# Mutating a minibinder against a GFA family protein

The binder covered a surface made up of a short helical stretch and several loops, where cysteines and other small residues lay among polar and charged side chains. The target was a GFA family protein from Gammaproteobacteria, possibly a single domain of it, and the binder was a helical miniprotein of 93 residues.

Target sequence: MATSLVATCTCGGFRFESEREPIFQLTCHCLHCRQVSQAPSTNFAFFKLAESEVKGKTVVHSFTTDSGTKTIRETCATCGEMLLDRTEGFPQIIGVVADRIQPPYEFQARCHVWVASKCNEVAVPEGVKMFAGNMH

Starting binder sequence: LTPEEFFELVKREAAKLAKKSSPSFKLFISNLRRFAKAMEKAKITYSEEFVREAIREALKAAKKKAKNGEDGFIYWSSTALRKLREEFRRQLQ

In silico complex, binder last:
Amino acid sequence: MATSLVATCTCGGFRFESEREPIFQLTCHCLHCRQVSQAPSTNFAFFKLAESEVKGKTVVHSFTTDSGTKTIRETCATCGEMLLDRTEGFPQIIGVVADRIQPPYEFQARCHVWVASKCNEVAVPEGVKMFAGNMH
Amino acid sequence: LTPEEFFELVKREAAKLAKKSSPSFKLFISNLRRFAKAMEKAKITYSEEFVREAIREALKAAKKKAKNGEDGFIYWSSTALRKLREEFRRQLQ
């Protein structure tokens, strides 16, 4: 129904749009996300890149997991707010910080990942799948 | 406060909570500098009272939530940035 989902950073220097709903949604607790987002956890909605449009300059922050997978988080080049997640091996998929997606969109995590590094005070809702590392 | 005065105030307070050598601190300062430049471009300023209140509320939240120093800085920075970003958006409207 909502055929266009929109996300922007606080300053408006970055804009994401998608023609379709996200293909999945998760909450990430990994240490790199916590550093780059400056938050205890990060909610991500993942979209097909082919159905998406991204405008604005970003700064790249890369990290290689213990398994050798390279992940990339991008922050707005103007205001520094984290907005994007890209994972090596999945170039056709782009992750967007779900908290910045405009209403009526409502985020619901399908799972929580990297809970081995979760802040103790962050609760995971009952009934939601948890993975110590990446989902599988 | 001018954007530069804002930056220096918040940087000074962050330095009380994290080692300057830590990756989290360095990334926070880099992002805060960008935030201050975005304020300058948008002609947004904050009163000193607002900034100090945001910092104080963030510290209160961090002390309530955190079990260790790294978690404390994350909670502090998250809460502070949320308040600062809300005000940024409010002034843009």

All structures and binding changes described here were computed, not measured. Each step was made from, and compared with, the best design so far.

## Helices 2 and 4

The first step, Tyr75→Pro, was predicted to weaken binding greatly. In binder helix 4, Tyr75 had packed on target Pro40 and Cys119, and the variant had no reliable pose. Proline removes the aromatic ring and may also have distorted the helix.

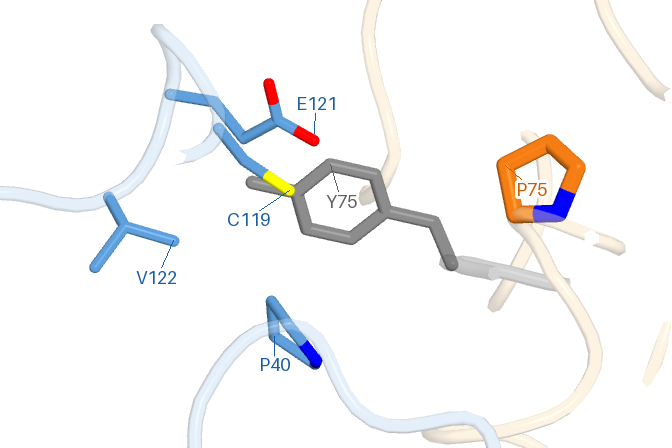
Tyr75→Pro near target Pro40, Cys119, Glu121 and Val122, with the old side chain gray, the new one orange and target residues blue. Throughout, dashed lines are the polar contacts of just the one model drawn; the text counts only contacts that most of the models share.

The Phe28→Tyr and Phe88→Thr variant was predicted to fall far short of the starting design. Phe28 in helix 2 had rested on target Gln38, and Phe88 in helix 4 on target Thr10 and Cys11. The variant could not be placed confidently, and the mutations' effects could not be separated.

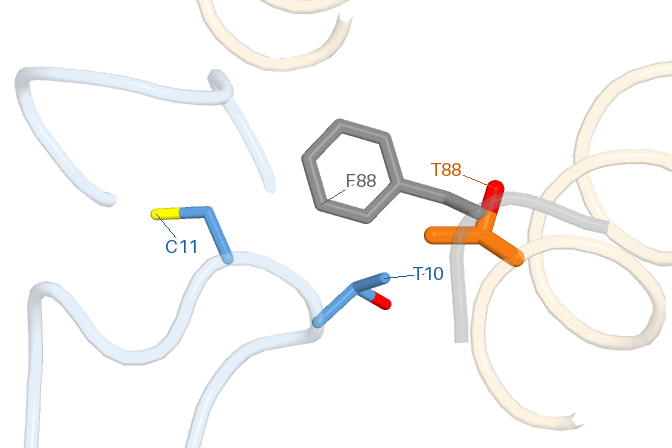
Phe88→Thr beside target Thr10 and Cys11.

For Tyr75→Phe, the computed effect on binding was strongly favorable, and the mutation was carried forward. The ring stayed on target Pro40 and Cys119 and also reached Glu121 and Val122, although binder Lys67 lost its salt bridge to Glu121. Removing the hydroxyl probably suited the largely nonpolar surroundings.

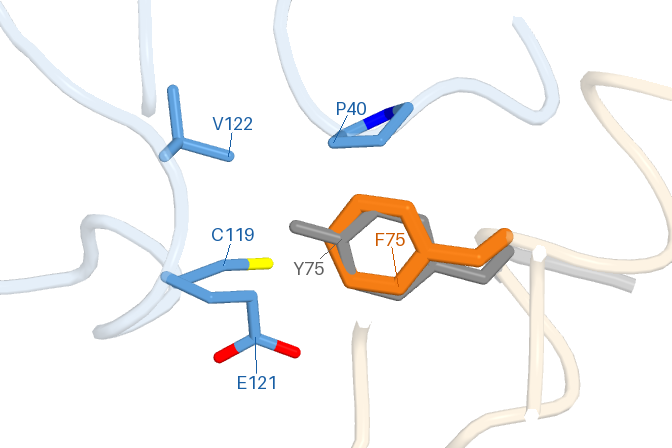
Tyr75→Phe among target Pro40, Cys119, Glu121 and Val122.

With Leu27→Met and Arg85→Lys, the modelled interaction was greatly weakened. Leu27 in helix 2 had touched target Gln35, while Arg85 in helix 4 had packed on target Thr10 and formed a salt bridge with Glu81. Although lysine kept the charge, no dependable pose emerged to show which mutation mattered.

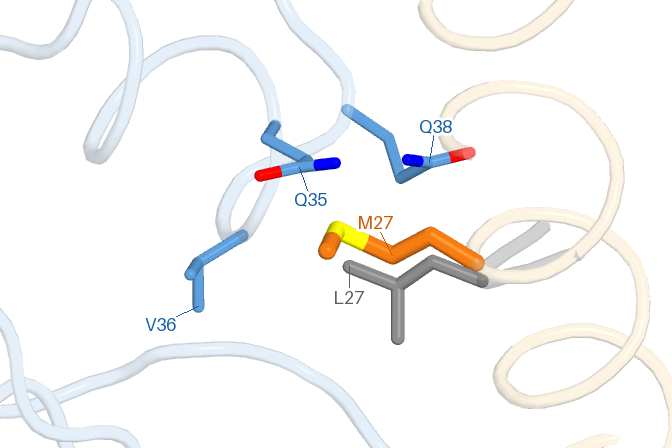
Leu27→Met, laid onto the earlier design's pose, with target Gln35, Val36 and Gln38.

Ala38→Met with Leu92→Lys was expected to leave the best design so far the better binder. In helix 2, methionine exchanged alanine's contacts with target Thr78 and Cys79 for one with Cys11. In helix 4, Lys92 only grazed that cysteine, and binder Phe88 lost it. Added bulk or charge may have disturbed this patch.

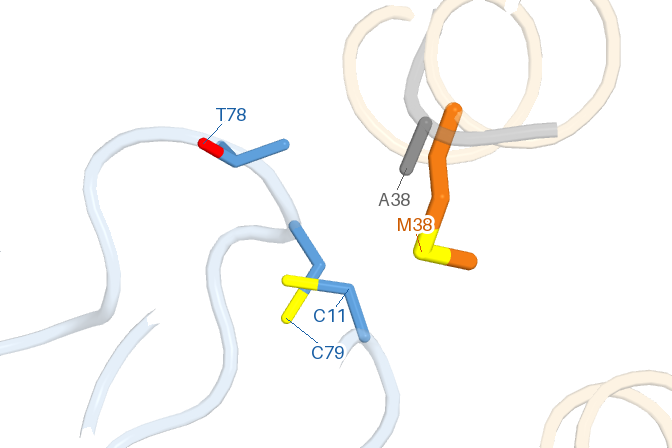
Ala38→Met near target Cys11, Thr78 and Cys79.

## Around target Pro40 and Glu121

The Asn68→Asp and Phe75→Glu variant badly underperformed the best design so far in predicted binding and had no trustworthy pose. Asn68 in helix 3 had made no stable target contact. Glu75 replaced a well-packed ring with a negative charge near target Glu121, a plausible but unisolated cause.

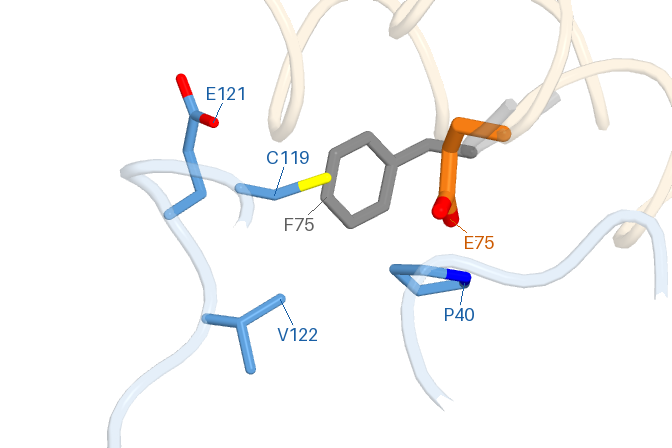
Phe75→Glu with target Pro40, Cys119, Glu121 and Val122.

Ile74→Phe with Ser77→Gln, both in helix 4, had a strongly unfavorable computed effect. Phe74 added target Arg34 and Gln35 to isoleucine's contacts with Ala39 and Pro40, and Gln77 hydrogen-bonded to target Gln38, which serine had scarcely reached. Binder Lys65 and Arg89 lost packing on target Glu121 and Arg100, respectively, but the contacts did not readily explain so large a decline.

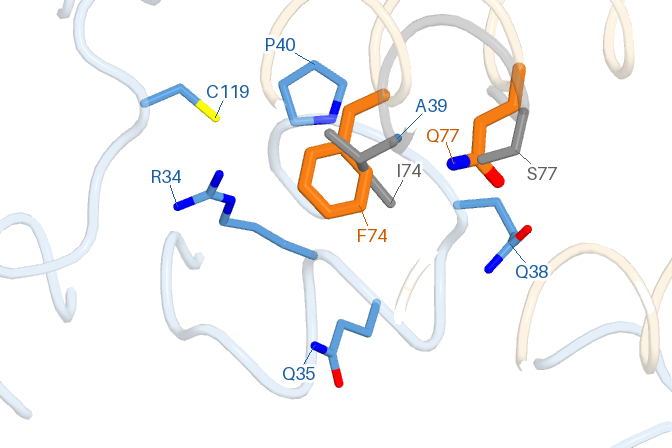
Ile74→Phe and Ser77→Gln near target Arg34, Gln35, Gln38, Ala39 and Pro40.

In the Ile74→Leu and Phe75→Leu variant, the predicted interaction was much weaker, with no confident placement. Both side chains remained hydrophobic, suggesting that the surface around target Pro40 required a particular shape as well.

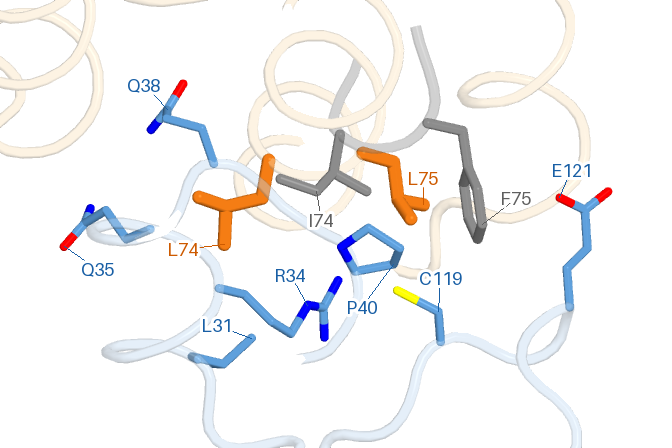
Ile74→Leu and Phe75→Leu near target Leu31, Arg34, Pro40 and Cys119.

Lys64→Arg with Glu70→Asp was predicted to outperform the best design so far, and both were kept. Neither original residue had held a steady target contact, nor did Arg64 in helix 3. In the binder's loop, the shorter Asp70 packed on target Cys119 and Asn120 and hydrogen-bonded to the backbone of Asn120 and Glu121. Binder Asn68 gained a backbone hydrogen bond with Asn120. These bonds may have outweighed repulsion between Asp70 and Glu121, although neither mutation was tested alone.

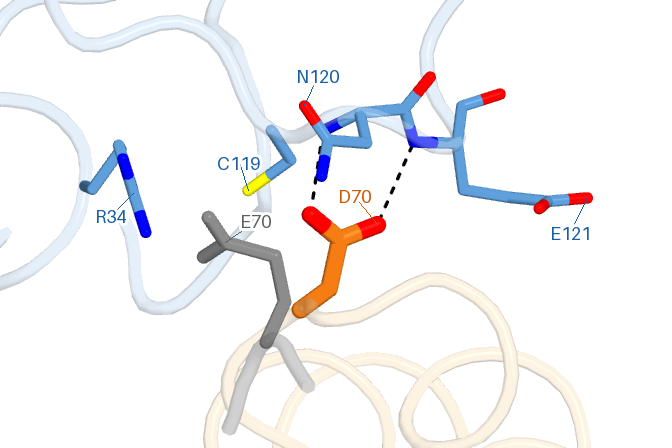
Glu70→Asp with target Arg34, Cys119, Asn120 and Glu121.

The Arg34→Tyr and Lys65→Arg variant fell below the best design so far in modelled binding. Tyr34 in helix 2 still packed on target Ala77, Cys79 and Gly80 but lacked arginine's hydrogen bond to the Ala77 backbone. Arg65 in helix 3 lacked lysine's salt bridge to target Glu121, and binder Asn68 and Asp70 lost hydrogen bonds with Asn120. New polar contacts from binder Asp71 and Ser77 apparently did not compensate.

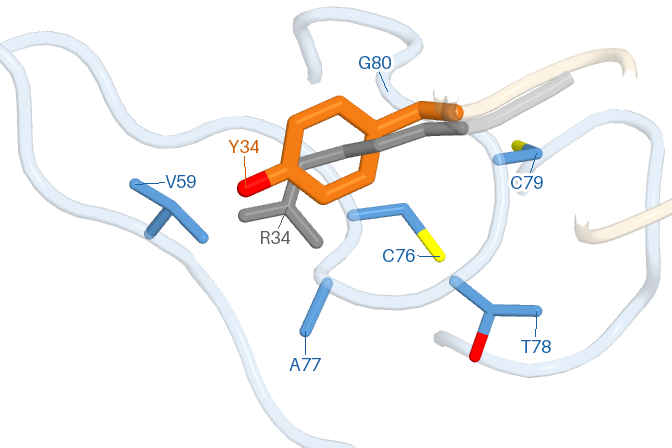
Arg34→Tyr beside target Ala77, Thr78, Cys79 and Gly80.

For Lys65→Ala with Ile74→Phe, the predicted effect was favorable, and both were retained. Ala65 still touched target Glu121, while binder Arg64 took over the salt bridge. Phe74 added target Arg34 and Pro40 to isoleucine's contacts with Gln38 and Ala39, although helix 2 lost some packing. The earlier decline with Phe74 therefore probably reflected Gln77 or the different background.

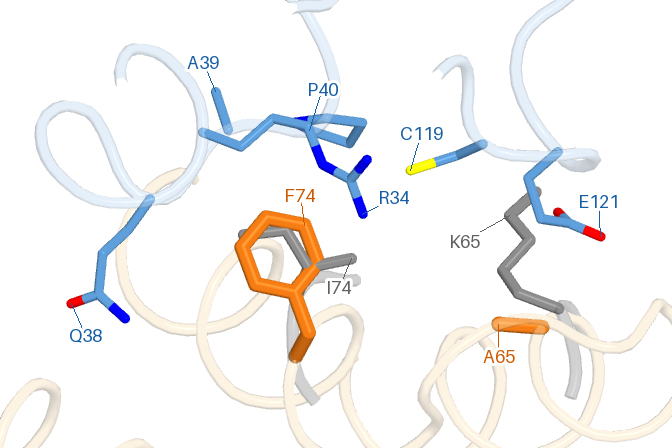
Ile74→Phe and Lys65→Ala with target Arg34, Gln38, Ala39, Pro40 and Glu121.

## Around target Thr10, Gln38 and Glu81

With Ser77→Thr and Arg85→Asn, the computed interaction was greatly weakened. Thr77, like serine, only brushed target Gln38. The short Asn85 hardly reached target Thr10 and Glu81, on which arginine had packed, making it the likelier cause. Binder Leu27, Ala65 and Asn68 also lost contacts.

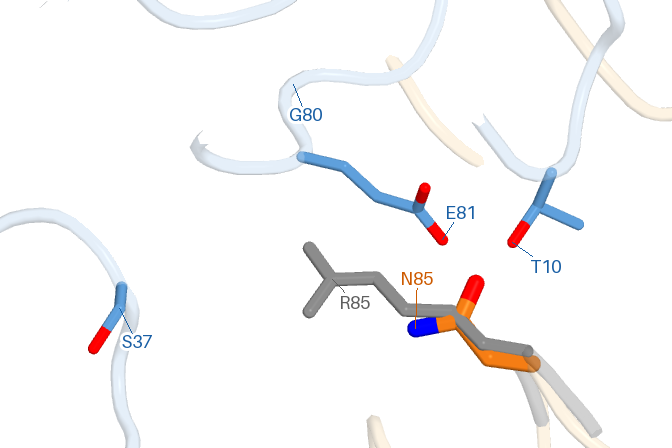
Arg85→Asn near target Thr10, Ser37, Gly80 and Glu81.

Asn31→Leu, in helix 2, was expected to roughly match the best design so far and was not adopted. A hydrogen bond to target Gln38 gave way to packing on Gln38 and Gly80, apparently an even exchange.

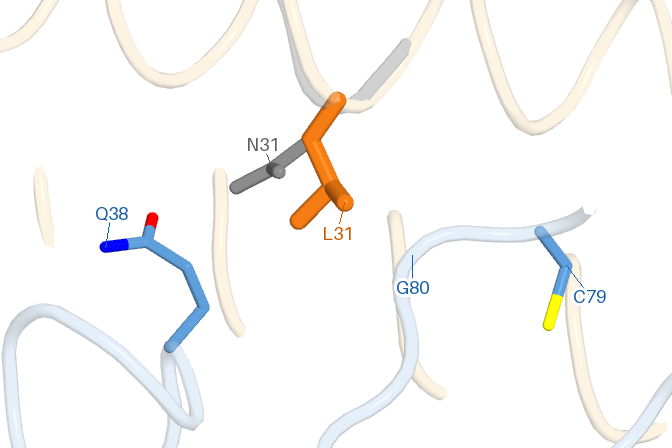
Asn31→Leu beside target Gln38, Cys79 and Gly80.

The Arg85→Leu variant fell far behind the best design so far in predicted binding. Leucine kept target Thr10 but lost Glu81, and binder Ala65 and Asn68 lost packing, while binder Arg89 gained a salt bridge to Glu81. This single mutation showed that position 85 mattered. Given the earlier lysine variant, arginine's reach and guanidinium group may have counted for more than charge alone.

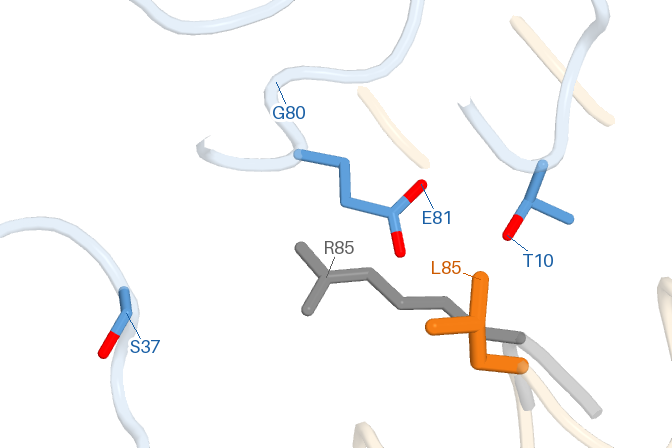
Arg85→Leu with target Thr10, Ser37, Gly80 and Glu81.

The computed effect of Leu27→Tyr was about neutral, and leucine stayed. Tyrosine kept target Gln38, traded Gln35 for Val36 and His61, and hydrogen-bonded to the Val36 backbone. The extra contacts brought no clear advantage.

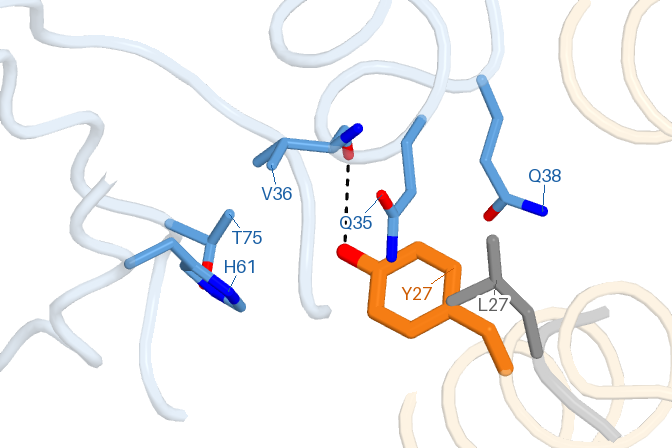
Leu27→Tyr near target Gln35, Val36, Gln38 and His61.

In the Leu27→Ala variant, the modelled interaction was essentially preserved, and leucine again stayed. Alanine lost target Gln35 and only skimmed Gln38. Position 27 thus appeared to contribute little, which pointed to Lys85 in the earlier paired decline without proving it.

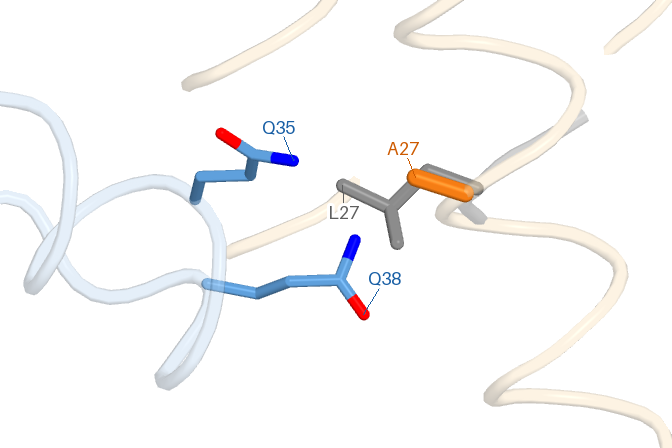
Leu27→Ala beside target Gln35 and Gln38.

Arg89→Lys, in helix 4, was predicted to leave the best design so far the better binder. Arginine had hydrogen-bonded to target Thr10 and packed on Arg100 despite their like charges. Lysine made only faint contact with Thr10, and binder Asn68 lost packing on target Asn120. With charge unchanged, the guanidinium contacts probably made the difference.

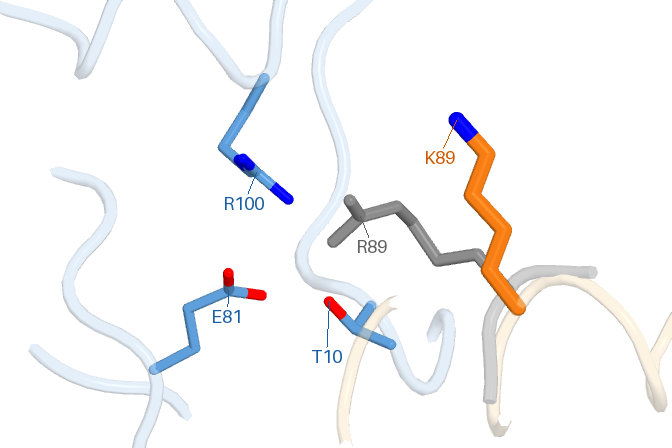
Arg89→Lys near target Thr10, Glu81 and Arg100.

## The resulting interface

The best design overall carried Lys64→Arg, Lys65→Ala, Glu70→Asp, Ile74→Phe and Tyr75→Phe. It was predicted to bind far better than the starting design, with a confidently modelled interface.

Final binder sequence: LTPEEFFELVKREAAKLAKKSSPSFKLFISNLRRFAKAMEKAKITYSEEFVREAIREALKAAKRAAKNGDDGFFFWSSTALRKLREEFRRQLQ

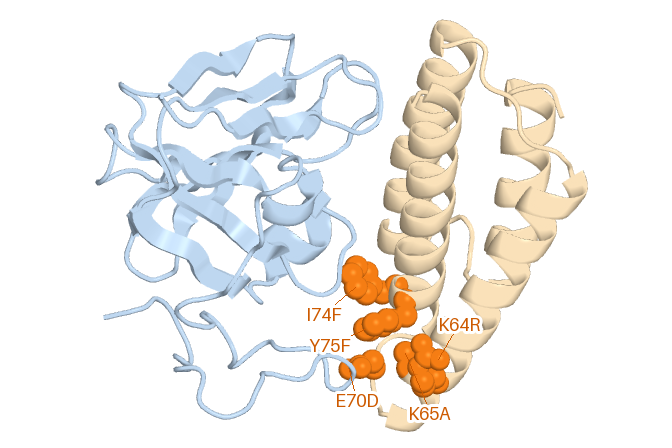
The final complex, with the target pale blue, the binder pale orange and side chains that differ from the start as orange spheres.

## What the target favored

The predictions favored an interface carried largely by binder helix 4. The clearest preferences, from single mutations, were phenylalanine at 75 against target Pro40 and Cys119, arginine at 85 against target Thr10 and Glu81, and arginine at 89 against Thr10.

Paired mutations gave less direct support for phenylalanine at binder position 74, aspartate at 70 against the target's Asn120–Glu121 backbone, and arginine at 64 with alanine at 65 beside Glu121. They also favored keeping binder Arg34 at the target's Ala77 backbone, a small side chain at 38, and hydrophobic Phe88 and Leu92 over target Cys11. Binder positions 27 and 31 tolerated some variation.

The predictions argued against proline at binder position 75, leucine at 85 and lysine at 89 and, less directly, against other non-aromatic residues at 75, other replacements of Arg85 and glutamine at 77.